Changes to a Minibinder Against an N-Acetyltransferase Domain

The binder covers a broad surface of its target, an N-acetyltransferase domain-containing protein: several strands, a glycine-rich loop leading into a helix, and a largely hydrophobic patch on another helix. Structures and binding outcomes alike are computed predictions, not measurements.

Target sequence: MQIQHQDDAQQGEFFILNDQGDRIAEFNYIWQGPEKFVANHTWVDDSLRGQGVARKLLDAAVEFARQKHVKIVPICSYVEVMFRRDKSLADVAA

Starting binder, 83 residues: GVEDMTDEEVEQRFAEPQEPPSAVEQRLSDLLIRIVAMIQASPKGDRRALKRKYKRMFRRAMRKHGIKNRDLYRAIMYLLDNA

Predicted starting complex, target first:
Amino acid sequence: MQIQHQDDAQQGEFFILNDQGDRIAEFNYIWQGPEKFVANHTWVDDSLRGQGVARKLLDAAVEFARQKHVKIVPICSYVEVMFRRDKSLADVAA
Amino acid sequence: GVEDMTDEEVEQRFAEPQEPPSAVEQRLSDLLIRIVAMIQASPKGDRRALKRKYKRMFRRAMRKHGIKNRDLYRAIMYLLDNA
Repeated sequence: MQIQHQDDAQQGEFFILNDQGDRIAEFNYIWQGPEKFVANHTWVDDSLRGQGVARKLLDAAVEFARQKHVKIVPICSYVEVMFRRDKSLADVAA
Repeated sequence: GVEDMTDEEVEQRFAEPQEPPSAVEQRLSDLLIRIVAMIQASPKGDRRALKRKYKRMFRRAMRKHGIKNRDLYRAIMYLLDNA
């Protein structure tokens, strides 16, 4: 399962495709200036839920934020809960 | 509390089920990006009124289309408030 990334400098996403090219999981975000992006949607196909797929997407977004030296605004419920639970993510939490 | 949940349990409960954004939700997100850019290009004295106007517009559009996506709503309000 390979995570793909698209970013057009206004918004972006990390996503996973099945063998037919259908999206089956996404982490979506919208830039707010040059210093942070808003994590606004995380979804995972029902057949994949509970298998750590959302965490893999979050980890990719966190690595991207660290590389860019930006913060993530945890608007989506999943990211909000994960930031509250995992203090190792505090360096990228807005 | 959520502190006691495994990563898998958090995913099960808090990641959205398989409901990729609807076409209307995608259009609202695209529109949001354009409106935030327009507000940021506007004179600072006009921004408060523009934010208020577009917050009302997005609330109305979401009600009209029956959109109950809490995360989208919060993102729209946050980005408009901070434009």

Each mutant is made from and compared with the incumbent, the best design so far. Residues belong to the binder unless marked as the target's.

1. Does binding get better or worse with Glu8 to Ser and Leu32 to Ala? Glu8 rests against target Gly50, and Leu32 grazes target Ile30. Result: Neither; predicted binding is about the same, and the incumbent stays. Ser8 keeps the contact and hydrogen-bonds to the backbone of target Gly50, while Ala32 has no steady partner. Neither larger side chain seems essential.

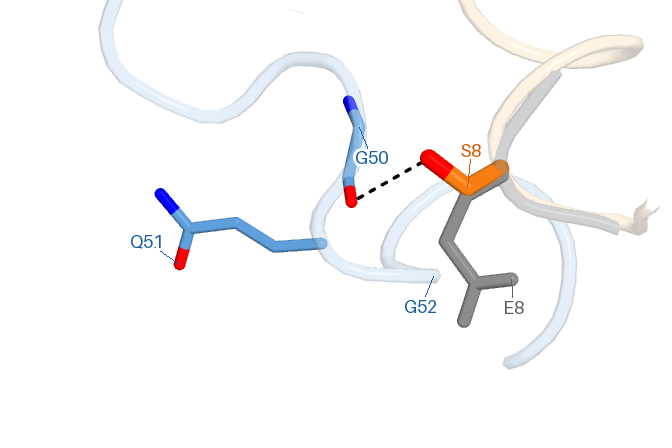
Glu8 to Ser near target Gly50, Gln51 and Gly52, with the old side chain gray, the new one orange and target residues blue. Dashes in these pictures mark polar contacts in a single prediction; some don't hold up in repeat predictions, and the text doesn't count them.

2. How do Val2 to Tyr and Ile33 to Gln affect affinity? Val2 touches target Val81 and its backbone bonds to target Arg85; Ile33, in helix 2, lies against target Gln10, Gln11 and Ile30. Result: They lower predicted affinity and are dropped. Tyr2 touches both partners but loses the hydrogen bond, Gln33 makes only faint contact, and Pro20 and Pro21 lose their packing. Weaker hydrophobic contact at position 33 is a plausible cause, though neither change is isolated.

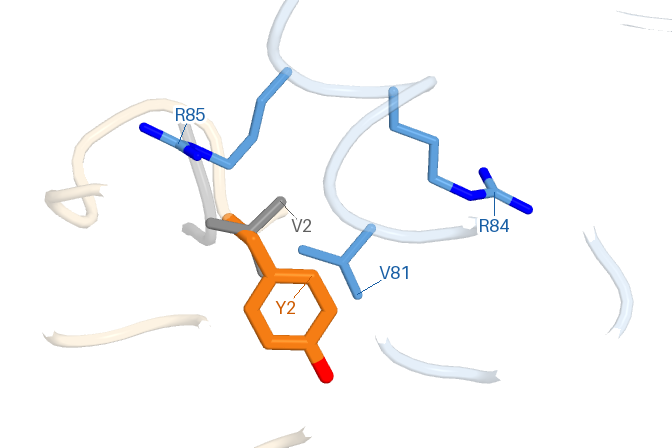
Val2 to Tyr beside target Val81, Arg84 and Arg85.

3. After Val2 to Met and Pro21 to Leu, does the binder hold more or less avidly? Val2 contacts target Val81 and Arg85; Pro21, in the loop after helix 1, touches target His41. Result: Far more avidly, as modelled, and this becomes the incumbent. Met2 repeats valine's contacts. Leu21 spans target Asn28 and His41, and new backbone hydrogen bonds link Leu21, Gln18 and Phe14 to target Glu26, Trp43 and Tyr78, respectively. A better-seated loop may explain the pair's gain.

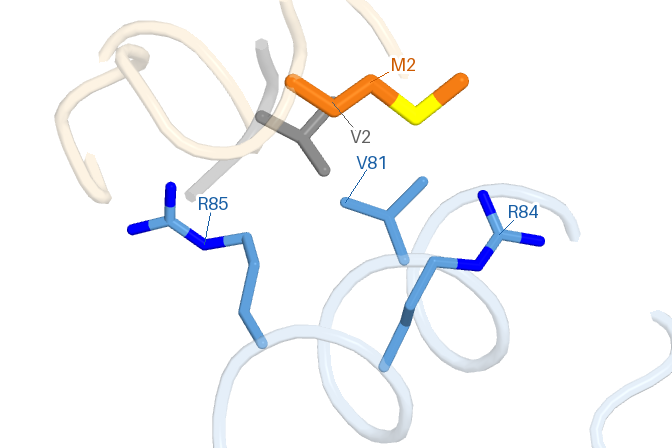
Val2 to Met beside target Val81, Arg84 and Arg85.

4. Is affinity gained or lost with Met2 to Val and Ser29 to Ile? Met2 contacts target Val81 and Arg85; Ser29, in helix 2, only brushes target Gln11, Ile30 and Asn40. Result: A gain is predicted, and both changes carry forward. Val2 keeps the same contacts, Ile29 settles against target Ile30, and Glu11 regains hydrogen bonds to the target backbone. Matching a hydrophobic strand residue with another hydrophobe plausibly helps.

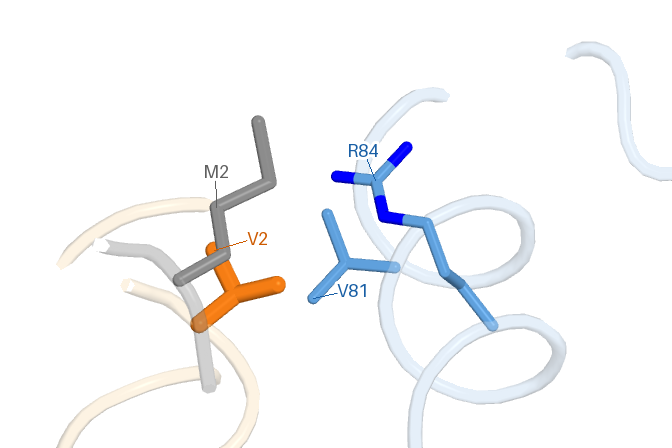
Met2 to Val beside target Val81 and Arg84.

5. Are Val10 to Lys and Gln18 to Val bad news for binding? Val10, in helix 1, nestles among target Tyr78, Val81, Met82 and Arg85; Gln18 bonds through its backbone to target Trp43. Result: No, the prediction is neutral, and the incumbent stays. Val18 keeps the backbone bond, but Lys10 makes no lasting contact and Asp7 loses its salt bridge to target Arg85. The contacts do not explain this tolerance.

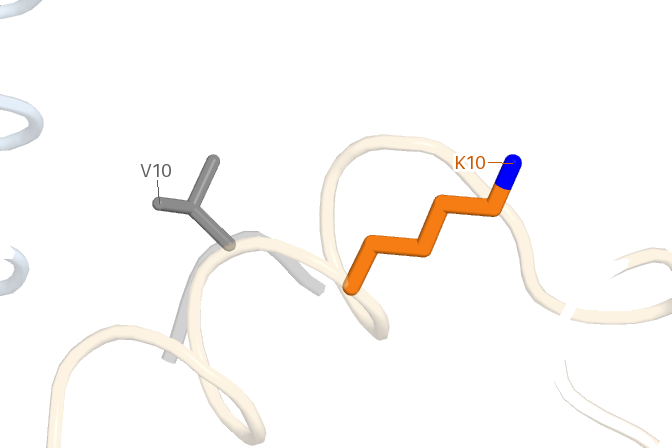
Val10 to Lys, with the old binder laid onto the new pose and no target residue close enough to draw.

6. Does the binder become less sticky with Glu8 to Gly and Glu11 to Asp? Glu8 touches target Gly50; Glu11 hydrogen-bonds to the backbone of target Gly50, Gly52, Val53 and Ala54. Result: No, it is modelled as about equally sticky, and neither change is kept. Gly8 hardly reaches the target, and Asp11 bonds only to the two target glycines. A shorter carboxylate apparently serves this loop adequately.

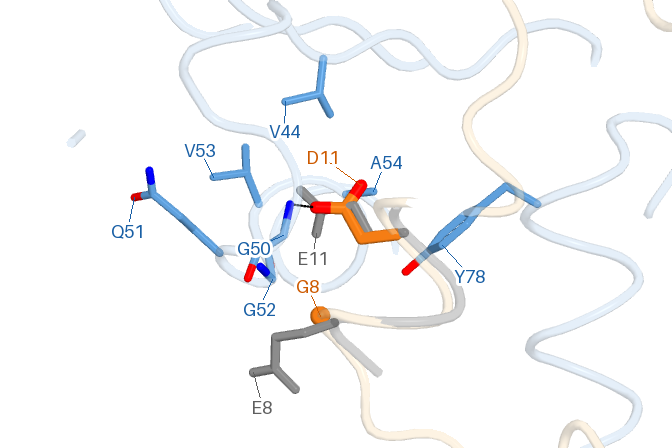
Glu11 to Asp and Glu8 to Gly near target Gly50 through Ala54.

7. Is binding better or worse with Glu3 to Asn and Tyr78 to His? Glu3 grazes target Arg85; the binder's Tyr78, in helix 4, hydrogen-bonds to target Gln32 and covers target Val38, Val73 and Ile75. Result: Computed binding is about the same, so the incumbent stands. Asn3 remains peripheral, and His78 keeps every partner except target Val38. A smaller polar ring seems able to do similar work.

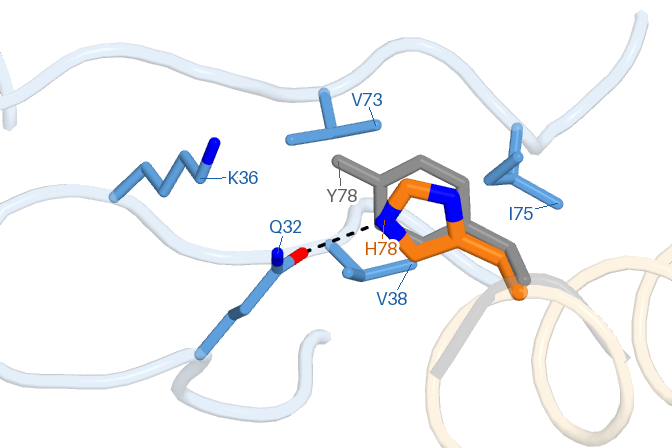
Tyr78 to His among target Gln32, Lys36, Val38, Val73 and Ile75.

8. What do Glu11 to Arg and Gln26 to Lys do to affinity? Glu11 bonds to the target backbone around Gly52, and Gln26 to target Gln11. Result: They probably leave predicted affinity unchanged, and neither is retained. Both sets of hydrogen bonds disappear. Arg11 lies against target Val44, Ala54 and Tyr78, which may compensate, although Arg11 and Lys26 approach the like charges of target Arg49 and Arg23, respectively.

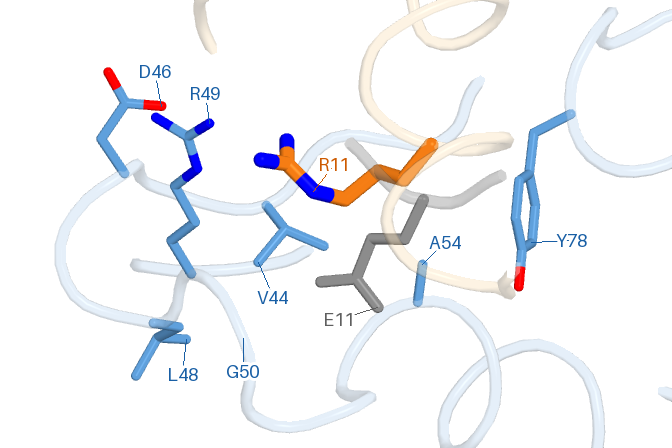
Glu11 to Arg near target Val44, Arg49, Ala54 and Tyr78.

9. After Pro20 to Lys and Ile29 to Met, is binding more or less avid? Pro20 rests on target Trp43, and Ile29 on target Ile30. Result: Far less avid in the prediction, so the incumbent remains. Both new side chains keep those partners, but Gln18 and Leu21 lose their backbone bonds to the target, and Leu21 leaves target Asn28. Proline's rigidity may hold the loop in register, though Met29 could share the blame.

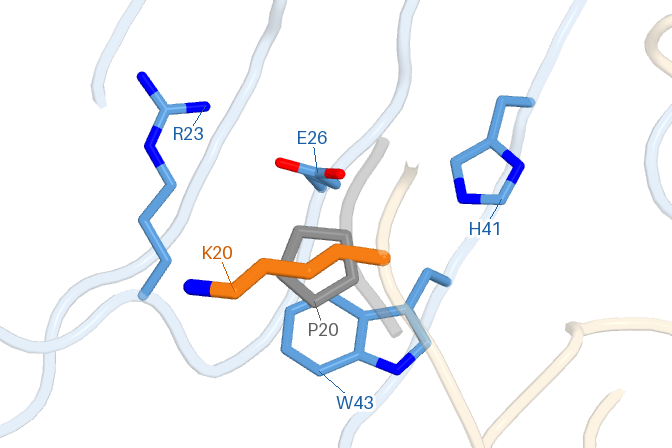
Pro20 to Lys near target Arg23, Glu26, His41 and Trp43.

10. Does the binder gain or lose affinity with Gln18 to Ser and Asp71 to Glu? The Gln18 backbone bonds to target Trp43; Asp71, in helix 4, touches target Cys76 and hydrogen-bonds to target Ser77. Result: Neither gain nor loss is predicted, and the mutant is set aside. Both replacements preserve these contacts, presumably because one uses its backbone and the other remains a carboxylate. Arg74 loses its salt bridge to target Glu80.

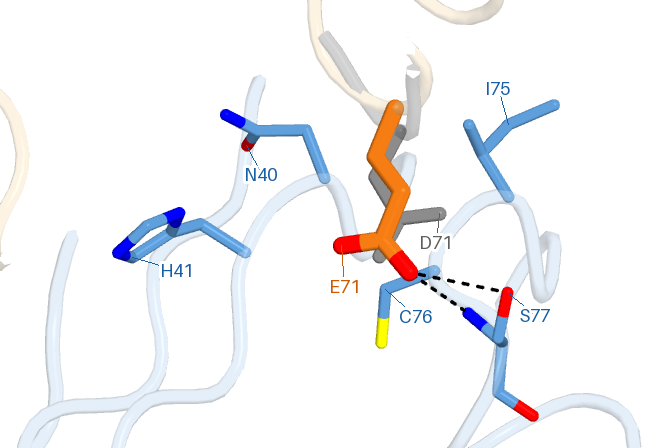
Asp71 to Glu near target Asn40, His41, Ile75, Cys76 and Ser77.

11. Does binding suffer with Gln12 to Tyr and Asp30 to Lys? Gln12 hydrogen-bonds to target Arg49 and Gly50, and Asp30 to target Gln11. Result: No, the computed effect is neutral, and the incumbent stays. Tyr12 keeps the backbone bond to target Arg49 and leans on that residue, perhaps offsetting the bonds to target Gln11 lost at positions 26 and 30.

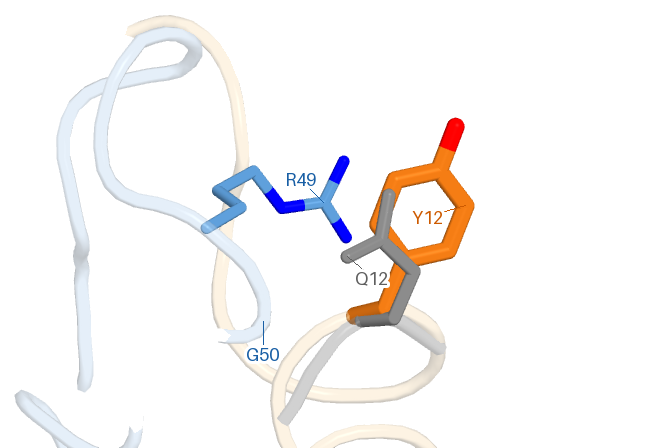
Gln12 to Tyr beside target Arg49 and Gly50.

12. Is the binder less sticky with Val10 to Ile and Asn69 to Ser? Val10 sits among target Tyr78, Val81, Met82 and Arg85; Asn69 skims target His41. Result: No, it is predicted to be similarly sticky, and neither change carries forward. Ile10 meets the same partners, as befits another branched hydrophobe, while Ser69 gives up an already marginal contact.

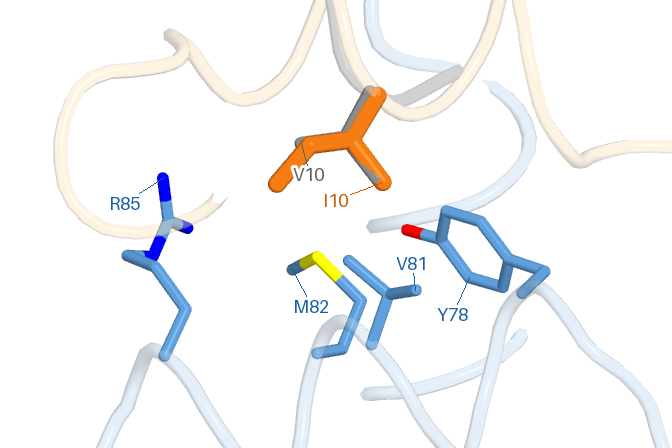
Val10 to Ile among target Tyr78, Val81, Met82 and Arg85.

13. Does binding improve or drop with Val10 to Gln and Glu16 to Leu? Val10 occupies that same helical patch; Glu16 pairs backbone to backbone with target Thr42. Result: Modelled binding is about level, and the incumbent holds. Gln10 retains only target Met82. Leu16 touches target Thr42 and Tyr78 and its backbone bonds to target Arg49, so packing gained may balance packing lost.

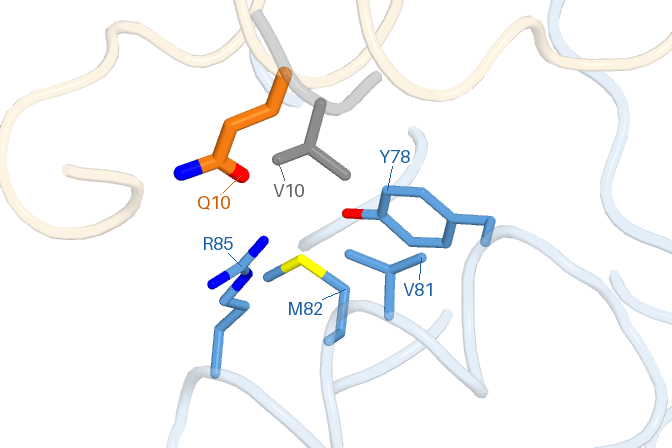
Val10 to Gln near target Tyr78, Val81, Met82 and Arg85.

14. How does affinity respond to Val2 to Trp and Thr6 to Glu? Val2 contacts target Val81 and Arg85, and Thr6 scarcely reaches the latter. Result: It is expected to stay about the same, and neither change is kept. Trp2 lies against target Val81 and Arg84 without the old backbone bond, and Glu6 stays marginal. This edge seems to accept bulk without rewarding it.

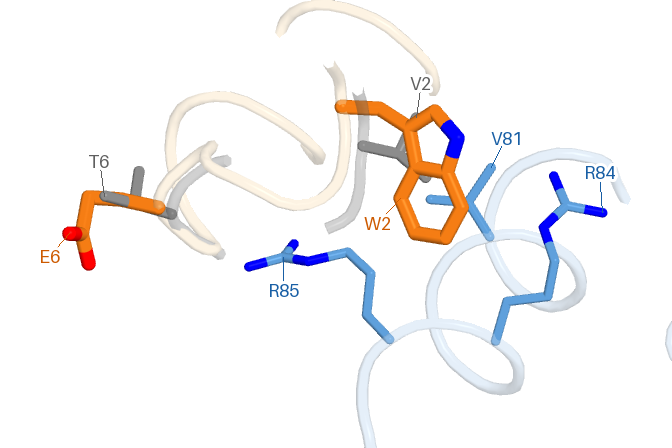
Val2 to Trp and Thr6 to Glu near target Val81, Arg84 and Arg85.

15. After Phe14 to Met and Glu19 to Val, does the binder hold more or less avidly? Phe14, in helix 1, covers target Ser77, Tyr78 and Val81; Glu19 brushes target His41 and Trp43. Result: Apparently neither; predicted binding looks unchanged, and the incumbent stays. Met14 keeps target Tyr78 and Val81, suggesting that a flexible hydrophobe can replace the ring. The Val19 backbone bonds to target His41.

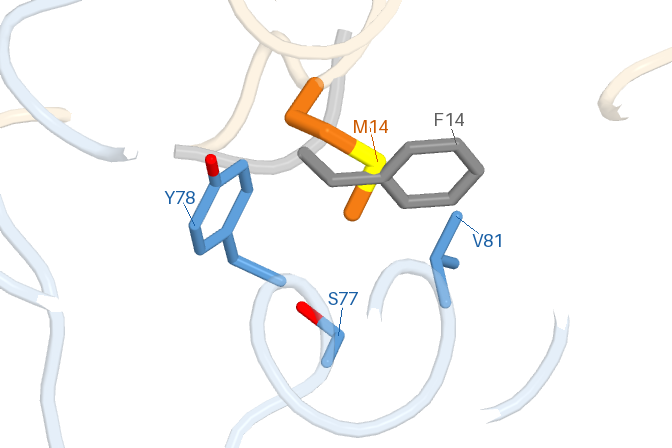
Phe14 to Met beside target Ser77, Tyr78 and Val81.

16. Is affinity lost or gained with Glu16 to Gly and Glu19 to Gly? The Glu16 backbone pairs with target Thr42, and Glu19 lightly touches target His41 and Trp43. Result: The mutant gains predicted affinity and becomes the incumbent. The Gly16 and Gly19 backbones bond to target Arg49 and His41, respectively, and Gln12 now packs against target Arg49, though Gln18 loses its bond to target Trp43. Leu16 and Val19 make the same backbone bonds without a gain, so glycine's flexibility or the removal of both charges may matter more.

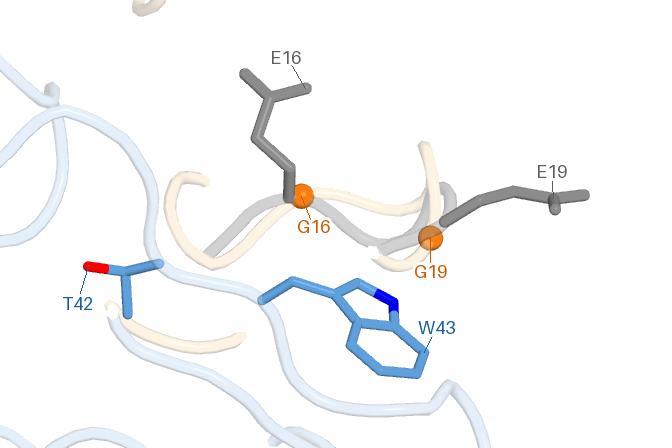
Glu16 to Gly and Glu19 to Gly near target Thr42 and Trp43.

The best design is mutant 16, which differs from the start by Glu16 to Gly, Glu19 to Gly, Pro21 to Leu and Ser29 to Ile. It is predicted to bind far better than the start, with a confidently modelled interface.

Final sequence: GVEDMTDEEVEQRFAGPQGPLSAVEQRLIDLLIRIVAMIQASPKGDRRALKRKYKRMFRRAMRKHGIKNRDLYRAIMYLLDNA

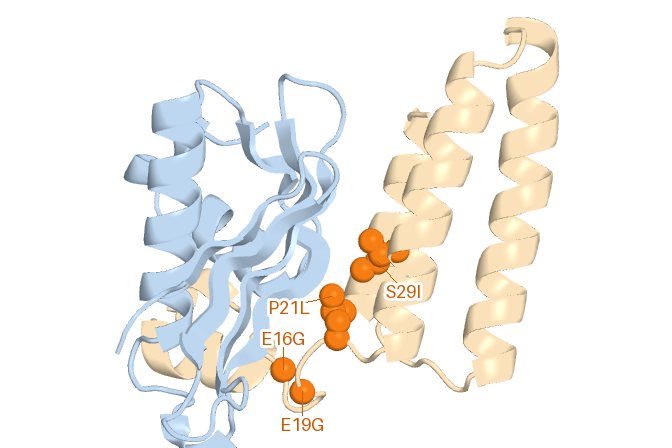
The final complex, with the target pale blue, the binder pale orange and side chains that differ from the start as orange spheres.

The predictions favor a binder loop fitted along target His41 and Trp43, with glycines at 16 and 19, proline at 20 and leucine at 21, together with isoleucines at 29 and 33 against target Ile30. These preferences are inferred from paired changes. Helix 4 supplies a carboxylate at 71 for target Ser77 and a hydrogen-bonding ring at 78 for target Gln32. Helix 1 sets hydrophobes at 10 and 14 against target Tyr78 and Val81, and Glu11 against the glycine-rich loop, but tolerates considerable variation. The combinations to avoid are Tyr2 with Gln33 and, above all, Lys20 with Met29, both of which loosen the binder's modelled loop from the target's strands.